Engineer: What surface does this nanobody cover on its target, a BTB/POZ domain-containing protein from Ditylenchus destructor?

The target sequence, possibly a single domain, is: MSVNNPTPNSEWIRLNVGGKVFQTRKDTLSRYPDTFLDRLVNGGLPSDKDESGAYLIDADPEHFRTILNYLRRGSVTLDASKVILGDLLREADFFNIEPLVDEILPRTASGMWQLANGWRGR

The starting nanobody is: QVQLQESGGGLVQAGGSLRLSCTVSGRLPWTYTLGWFRQAAGKGREFVAAMRWTGGRTYHTDSVKGRFTISKDSAKNTMYLQMNSLKPEDTAVYYCAHTEFFIYAYDESEYDNWGQGTQVTVSS

Analyst: It covers helices and loops, from target Phe36 and Leu45 across Arg90 and Asp93 to Trp119. Every structure and binding outcome here is computed, not measured. Numbering is sequential along each chain, with no antibody scheme.

Engineer: Binder Arg52, in CDR2, forms a salt bridge and a hydrogen bond with target Asp93. Is R52Y good or bad for binding?

Analyst: Bad, by prediction. Tyrosine reaches the target's Phe94 backbone and Asn96 but loses Asp93. A neutral ring probably cannot replace the charge pair.

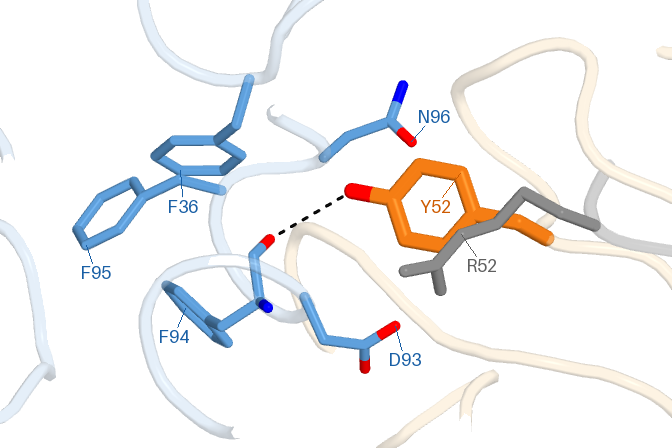
R52Y near target Asp93, Phe94 and Asn96, with the old side chain gray, the new one orange and target residues blue. In every panel, a dashed line is a polar contact in that particular model; the text follows the consensus of the predictions, so the two can differ.

Engineer: In CDR3, Phe101 and Tyr104 rest on target Arg90, and Phe101 also on Asp93. Which way would F101N+Y104V move binding?

Analyst: Downward, in the model. Both smaller replacements only graze Arg90. Rings can lie flat along an arginine, so lost packing is a plausible cause, though neither mutation is isolated.

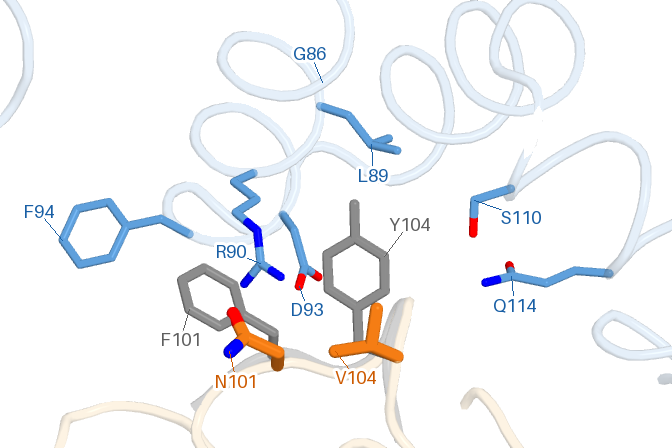
F101N+Y104V near target Arg90 and Asp93.

Engineer: R52H+I103T+Y104I+Y106N changes Arg52 and Tyr104 again, plus Ile103, against target Leu89 and Asp93, and Tyr106, against target Trp113, Gln114 and Trp119. It would impair recognition: true?

Analyst: True, as predicted. His52 hydrogen-bonds to Asp93 without a salt bridge, Thr103 loses its packing, Ile104 moves to target Ser110, and Asn106 keeps only Trp113. Any of these could contribute.

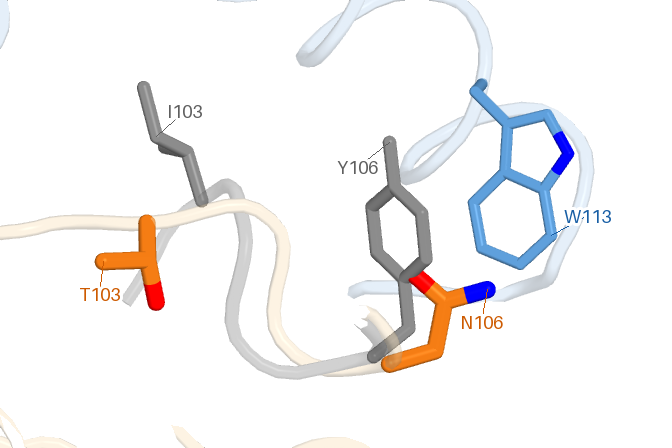
I103T and Y106N near target Trp113, with the old binder overlaid on the new pose.

Engineer: In CDR1, Pro29 and Tyr32 have no lasting contact, and Thr31 brushes target Phe94. Tyr106 hydrogen-bonds to target Gln114. Is P29S+T31N+Y32F+Y106F tighter, looser or the same?

Analyst: About the same predicted binding, so the parent sequence stays. The CDR1 replacements hardly engage. Phe106 loses the hydrogen bond but keeps the packing, suggesting the hydroxyl is dispensable.

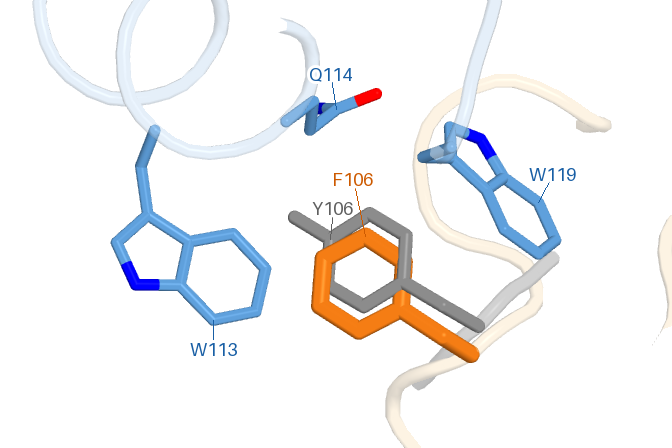
Y106F near target Trp113, Gln114 and Trp119.

Engineer: In CDR2, Gly55 makes no regular contact, while Tyr59 leans on target Trp119. Is G55N+Y59I good or bad?

Analyst: Neither, the model says. Asn55 skims target Glu98, and Ile59 still meets Trp119, so an aliphatic side chain apparently serves. Binder Phe102 loses its Trp119 contact without evident cost here.

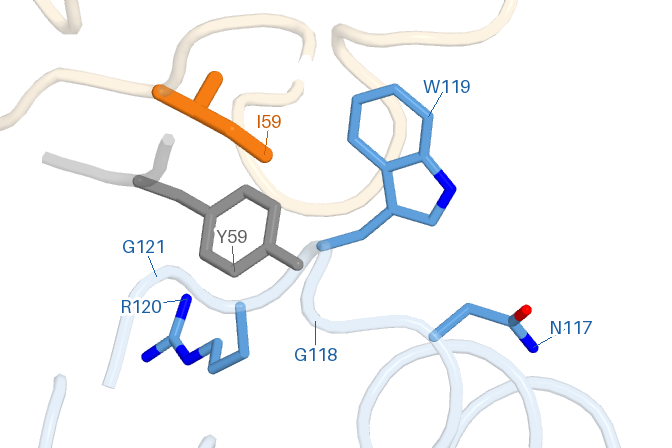
Y59I near target Trp119 and Arg120.

Engineer: Binder Tyr59 and Phe102 both contact target Trp119, while Phe101 and Tyr104 cover target Arg90. Where does Y59R+F101H+F102Y+Y104S take binding?

Analyst: Down, in the prediction. Arg59 adds a hydrogen bond to target Gln114, but His101 scarcely reaches Arg90, Ser104 loses contact, and Tyr102 leaves Trp119. The lost packing probably outweighs the new bond.

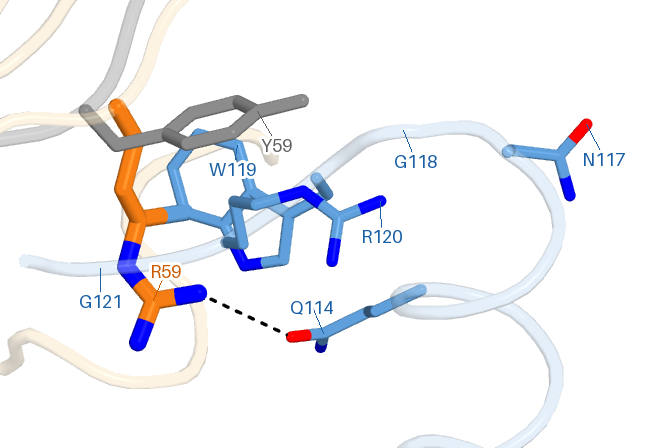
Y59R near target Gln114 and Trp119.

Engineer: Binder Thr31 only brushes target Phe94. Would T31M impair recognition?

Analyst: No, predicted recognition holds steady. Methionine packs against target Phe36, Arg39 and Asn96. The contacts don't explain why that brings no gain.

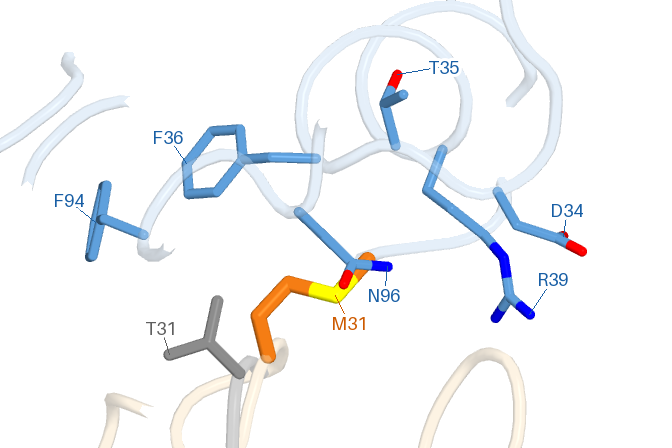
T31M near target Phe36, Arg39 and Asn96.

Engineer: Binder Phe102 touches target Trp119, and its backbone hydrogen-bonds to target Asp93. Your verdict on F102T?

Analyst: Looser, as modelled. The backbone bond survives, but the Trp119 contact goes. Threonine is probably too small to stand in for the ring.

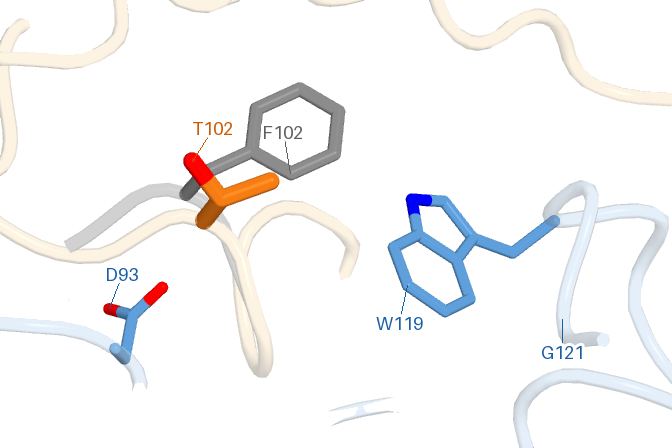
F102T near target Asp93 and Trp119.

Engineer: In CDR2, Thr54 contacts target Arg39, and Arg57 contacts target Glu98 while close to the like-charged Arg120. Phe102 and Tyr106 flank target Trp119. Is T54S+R57A+F102Y+Y106D good or bad?

Analyst: Bad, the prediction says. Ser54 and Ala57 largely let go, Tyr102 again misses Trp119, and Asp106 loses target Trp113 and Gln114. The cost may be spread among them.

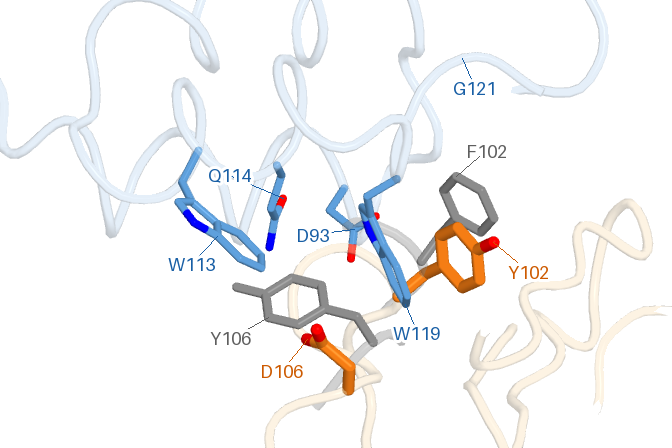
F102Y and Y106D near target Asp93, Trp113, Gln114 and Trp119.

Engineer: Binder Tyr59 sits on target Trp119, and Glu100, in CDR3, grazes target Asp93 and Phe94. Which way does Y59A+E100V move binding?

Analyst: Predicted binding stays put. Even alanine touches Trp119, and Val100 packs against Phe94. Either both mutations matter little or their effects cancel.

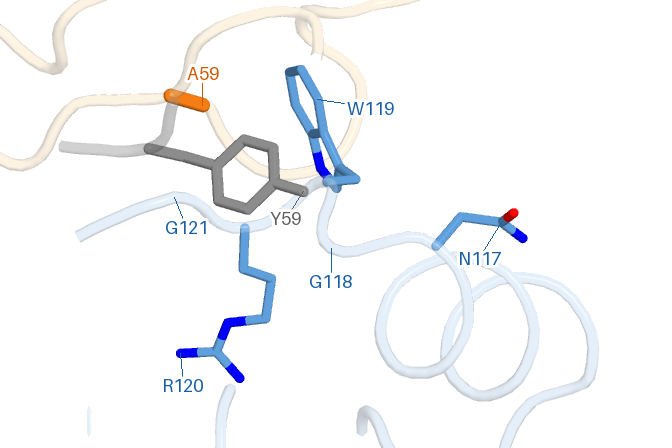
Y59A near target Trp119.

Engineer: Y59W changes that same neighbor of target Trp119, on its own. Would it impair recognition?

Analyst: No, predicted recognition improves, and this becomes the parent sequence. Trp59 still contacts Trp119, binder Tyr104 gains a hydrogen bond to target Arg90, and binder Arg57 no longer crowds target Arg120. The broader ring may seat the loops better, although smaller residues were tolerated.

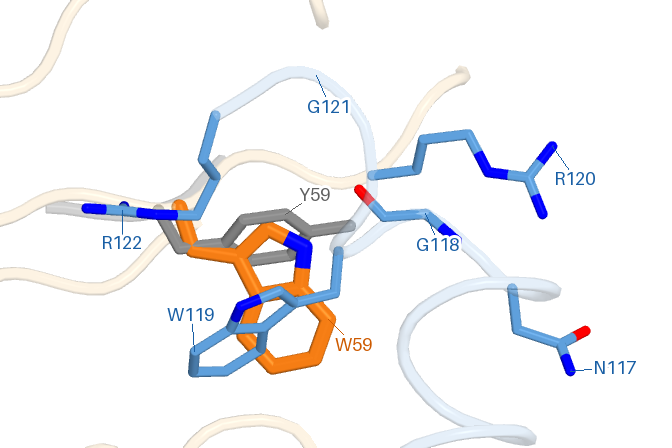
Y59W near target Trp119 and Arg120.

Engineer: Binder Arg57 now touches target Glu98 and Arg122 and pairs with target Asp102. Binder Phe102 still meets Trp119. Is R57K+F102L tighter, looser or the same?

Analyst: Looser, by prediction. Lysine keeps the salt bridge but loses Arg122, and leucine loses Trp119. That second loss echoes F102T, though this variant cannot separate the two.

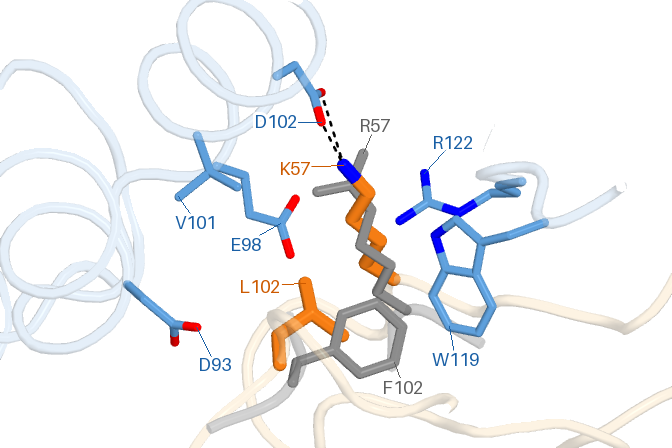
R57K+F102L near target Glu98, Asp102, Trp119 and Arg122.

Engineer: Binder Thr54 now only skims the target. Trp59 contacts target Trp119, Phe101 covers target Arg90, Asp93 and Phe94, and Tyr106 meets target Trp113 and Gln114. Is T54S+W59H+F101R+Y106M good or bad?

Analyst: Very bad, in the model. His59 and Met106 touch Trp119, and the Ser54 backbone bonds to target Asn96, but Arg101 disengages and binder Tyr104 also leaves Arg90. Repulsion between the two arginines could contribute.

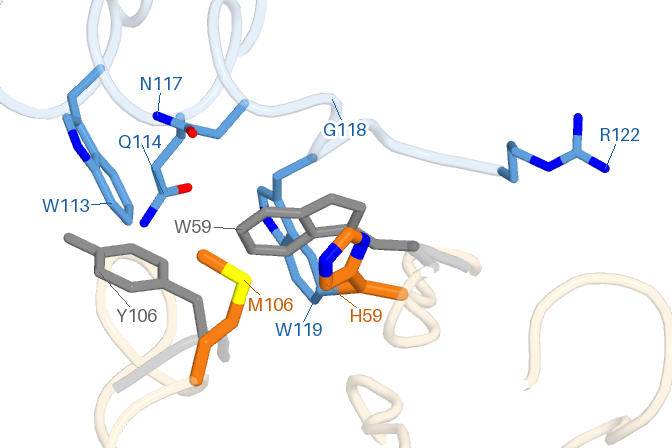
W59H and Y106M near target Trp113 and Trp119.

Engineer: In CDR1, Trp30 lies against a patch including target Phe36 and Leu45. Binder Ile103 contacts target Leu89 and Asp93. In what direction would W30L+I103V move binding?

Analyst: Upward, as computed, giving a new parent sequence. The pose shifts. Leu30 packs against target Phe36, Arg39 and Leu40, with a backbone hydrogen bond to Arg39. Val103 keeps its packing and adds a backbone bond to Asp93. Smaller hydrophobic residues may allow a closer fit, offsetting the loss of binder Arg52's salt bridge, but neither earns the credit alone.

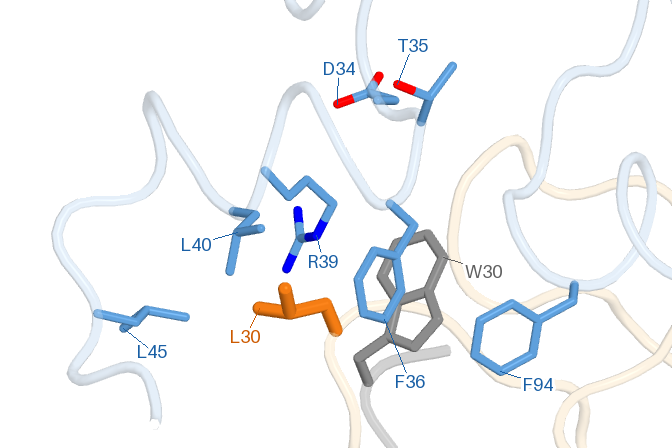
W30L near target Phe36, Arg39, Leu40 and Leu45.

Engineer: Binder Phe102 retains its contact with target Trp119 and its backbone bond to Asp93. F102H would impair recognition: true?

Analyst: True, according to the prediction. Histidine keeps the bond but trades Trp119 for target Asp93 and Asn96. Every replacement tried here misses Trp119, so phenylalanine's particular size and nonpolar character probably matter.

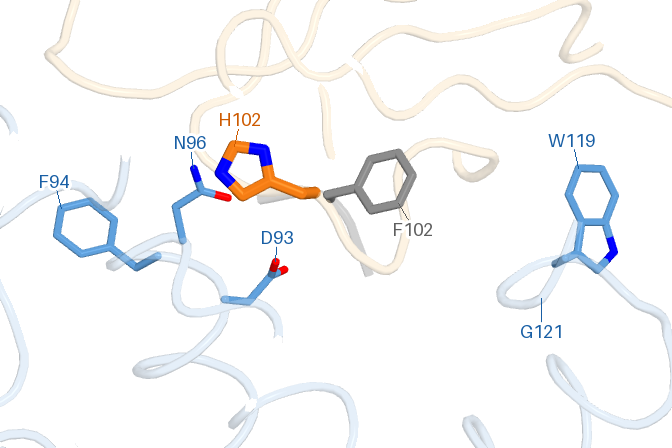
F102H near target Asp93, Asn96 and Trp119.

Engineer: Binder Leu30 and Thr31 contact target Phe36, Thr54 contacts target Asp34 and Arg39, and Glu110, in CDR3, pairs with target Arg90. Your verdict on L30Q+T31N+T54V+E110A?

Analyst: Tighter, as modelled, so all four carry forward. The pose shifts again. Gln30 hydrogen-bonds to the backbone of target Leu56 and Asp58, Asn31 bonds to target Phe94 and Asn96, and Val54 packs against Phe36 and Leu45. Ala110 lets go, but binder Glu100 takes over Arg90, and Arg52 regains its salt bridge with Asp93. The benefit may be collective, since T31N appeared earlier in a neutral variant.

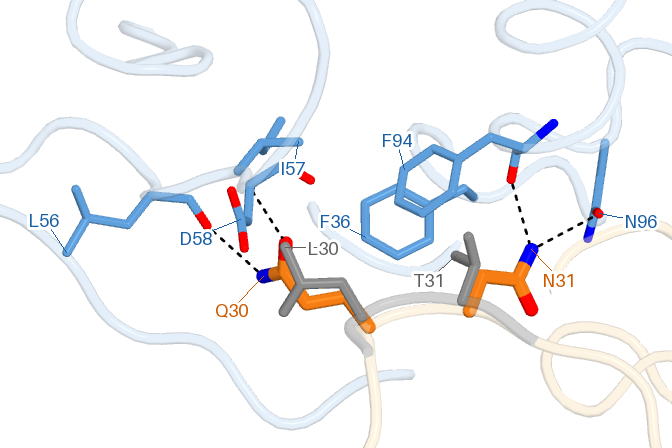
L30Q and T31N near target Phe36, Leu56, Asp58, Phe94 and Asn96, with the old binder overlaid on the new pose.

Engineer: Binder Gln30 holds those backbone bonds, while Gly55 brushes target Asp34 and Arg39. Is Q30F+G55W good or bad?

Analyst: Bad, by prediction. Trp55 makes broad contact from target Asp34 to Asn96, but the pose shifts. Phe30 cannot make glutamine's bonds and rests on target Pro46, while binder Val54 leaves Phe36 and Leu45. The added bulk seems to displace a better arrangement.

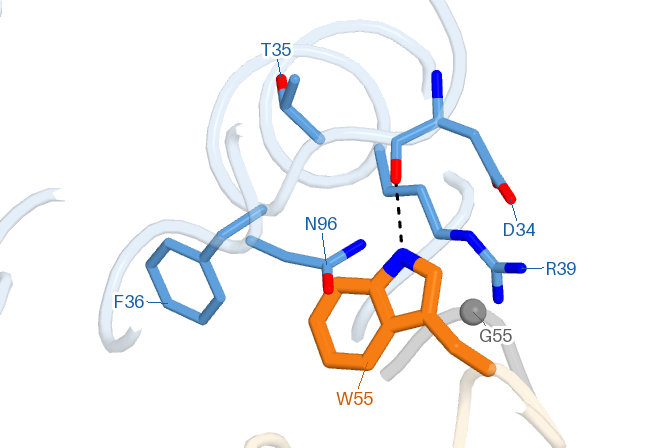
G55W near target Asp34, Phe36, Arg39 and Asn96.

Engineer: Which design is best overall?

Analyst: The one carrying W30Q+T31N+T54V+Y59W+I103V+E110A relative to the start. Its predicted binding is far better, and its interface is modelled with confidence.

Its sequence is: QVQLQESGGGLVQAGGSLRLSCTVSGRLPQNYTLGWFRQAAGKGREFVAAMRWVGGRTWHTDSVKGRFTISKDSAKNTMYLQMNSLKPEDTAVYYCAHTEFFVYAYDESAYDNWGQGTQVTVSS

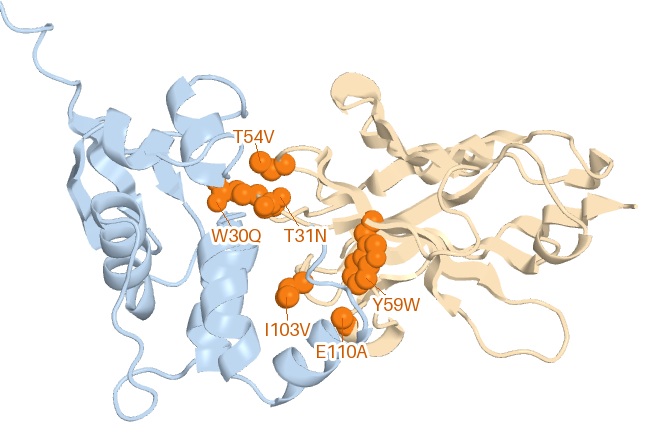
The final complex, with the target pale blue, the binder pale orange and side chains that differ from the start as orange spheres.

Engineer: What does this target want from a binder?

Analyst: The predictions favor binder Trp59 and Phe102 against target Trp119, and Phe101 over target Arg90, with binder Glu100 supplying the opposite charge. Target Asp93 takes a salt bridge from binder Arg52 and backbone bonds from Phe102 and Val103, while binder Arg57 pairs with target Glu98. Around target Phe36, they favor polar Gln30 and Asn31 beside a compact, hydrophobic Val54, though those arrived together.

They disfavor replacing binder Phe102 or putting tyrosine at 52. Variants that remove the rings at 101 and 104, put arginine at 101, or add bulk at both 30 and 55 also fare worse, so those combinations are best avoided.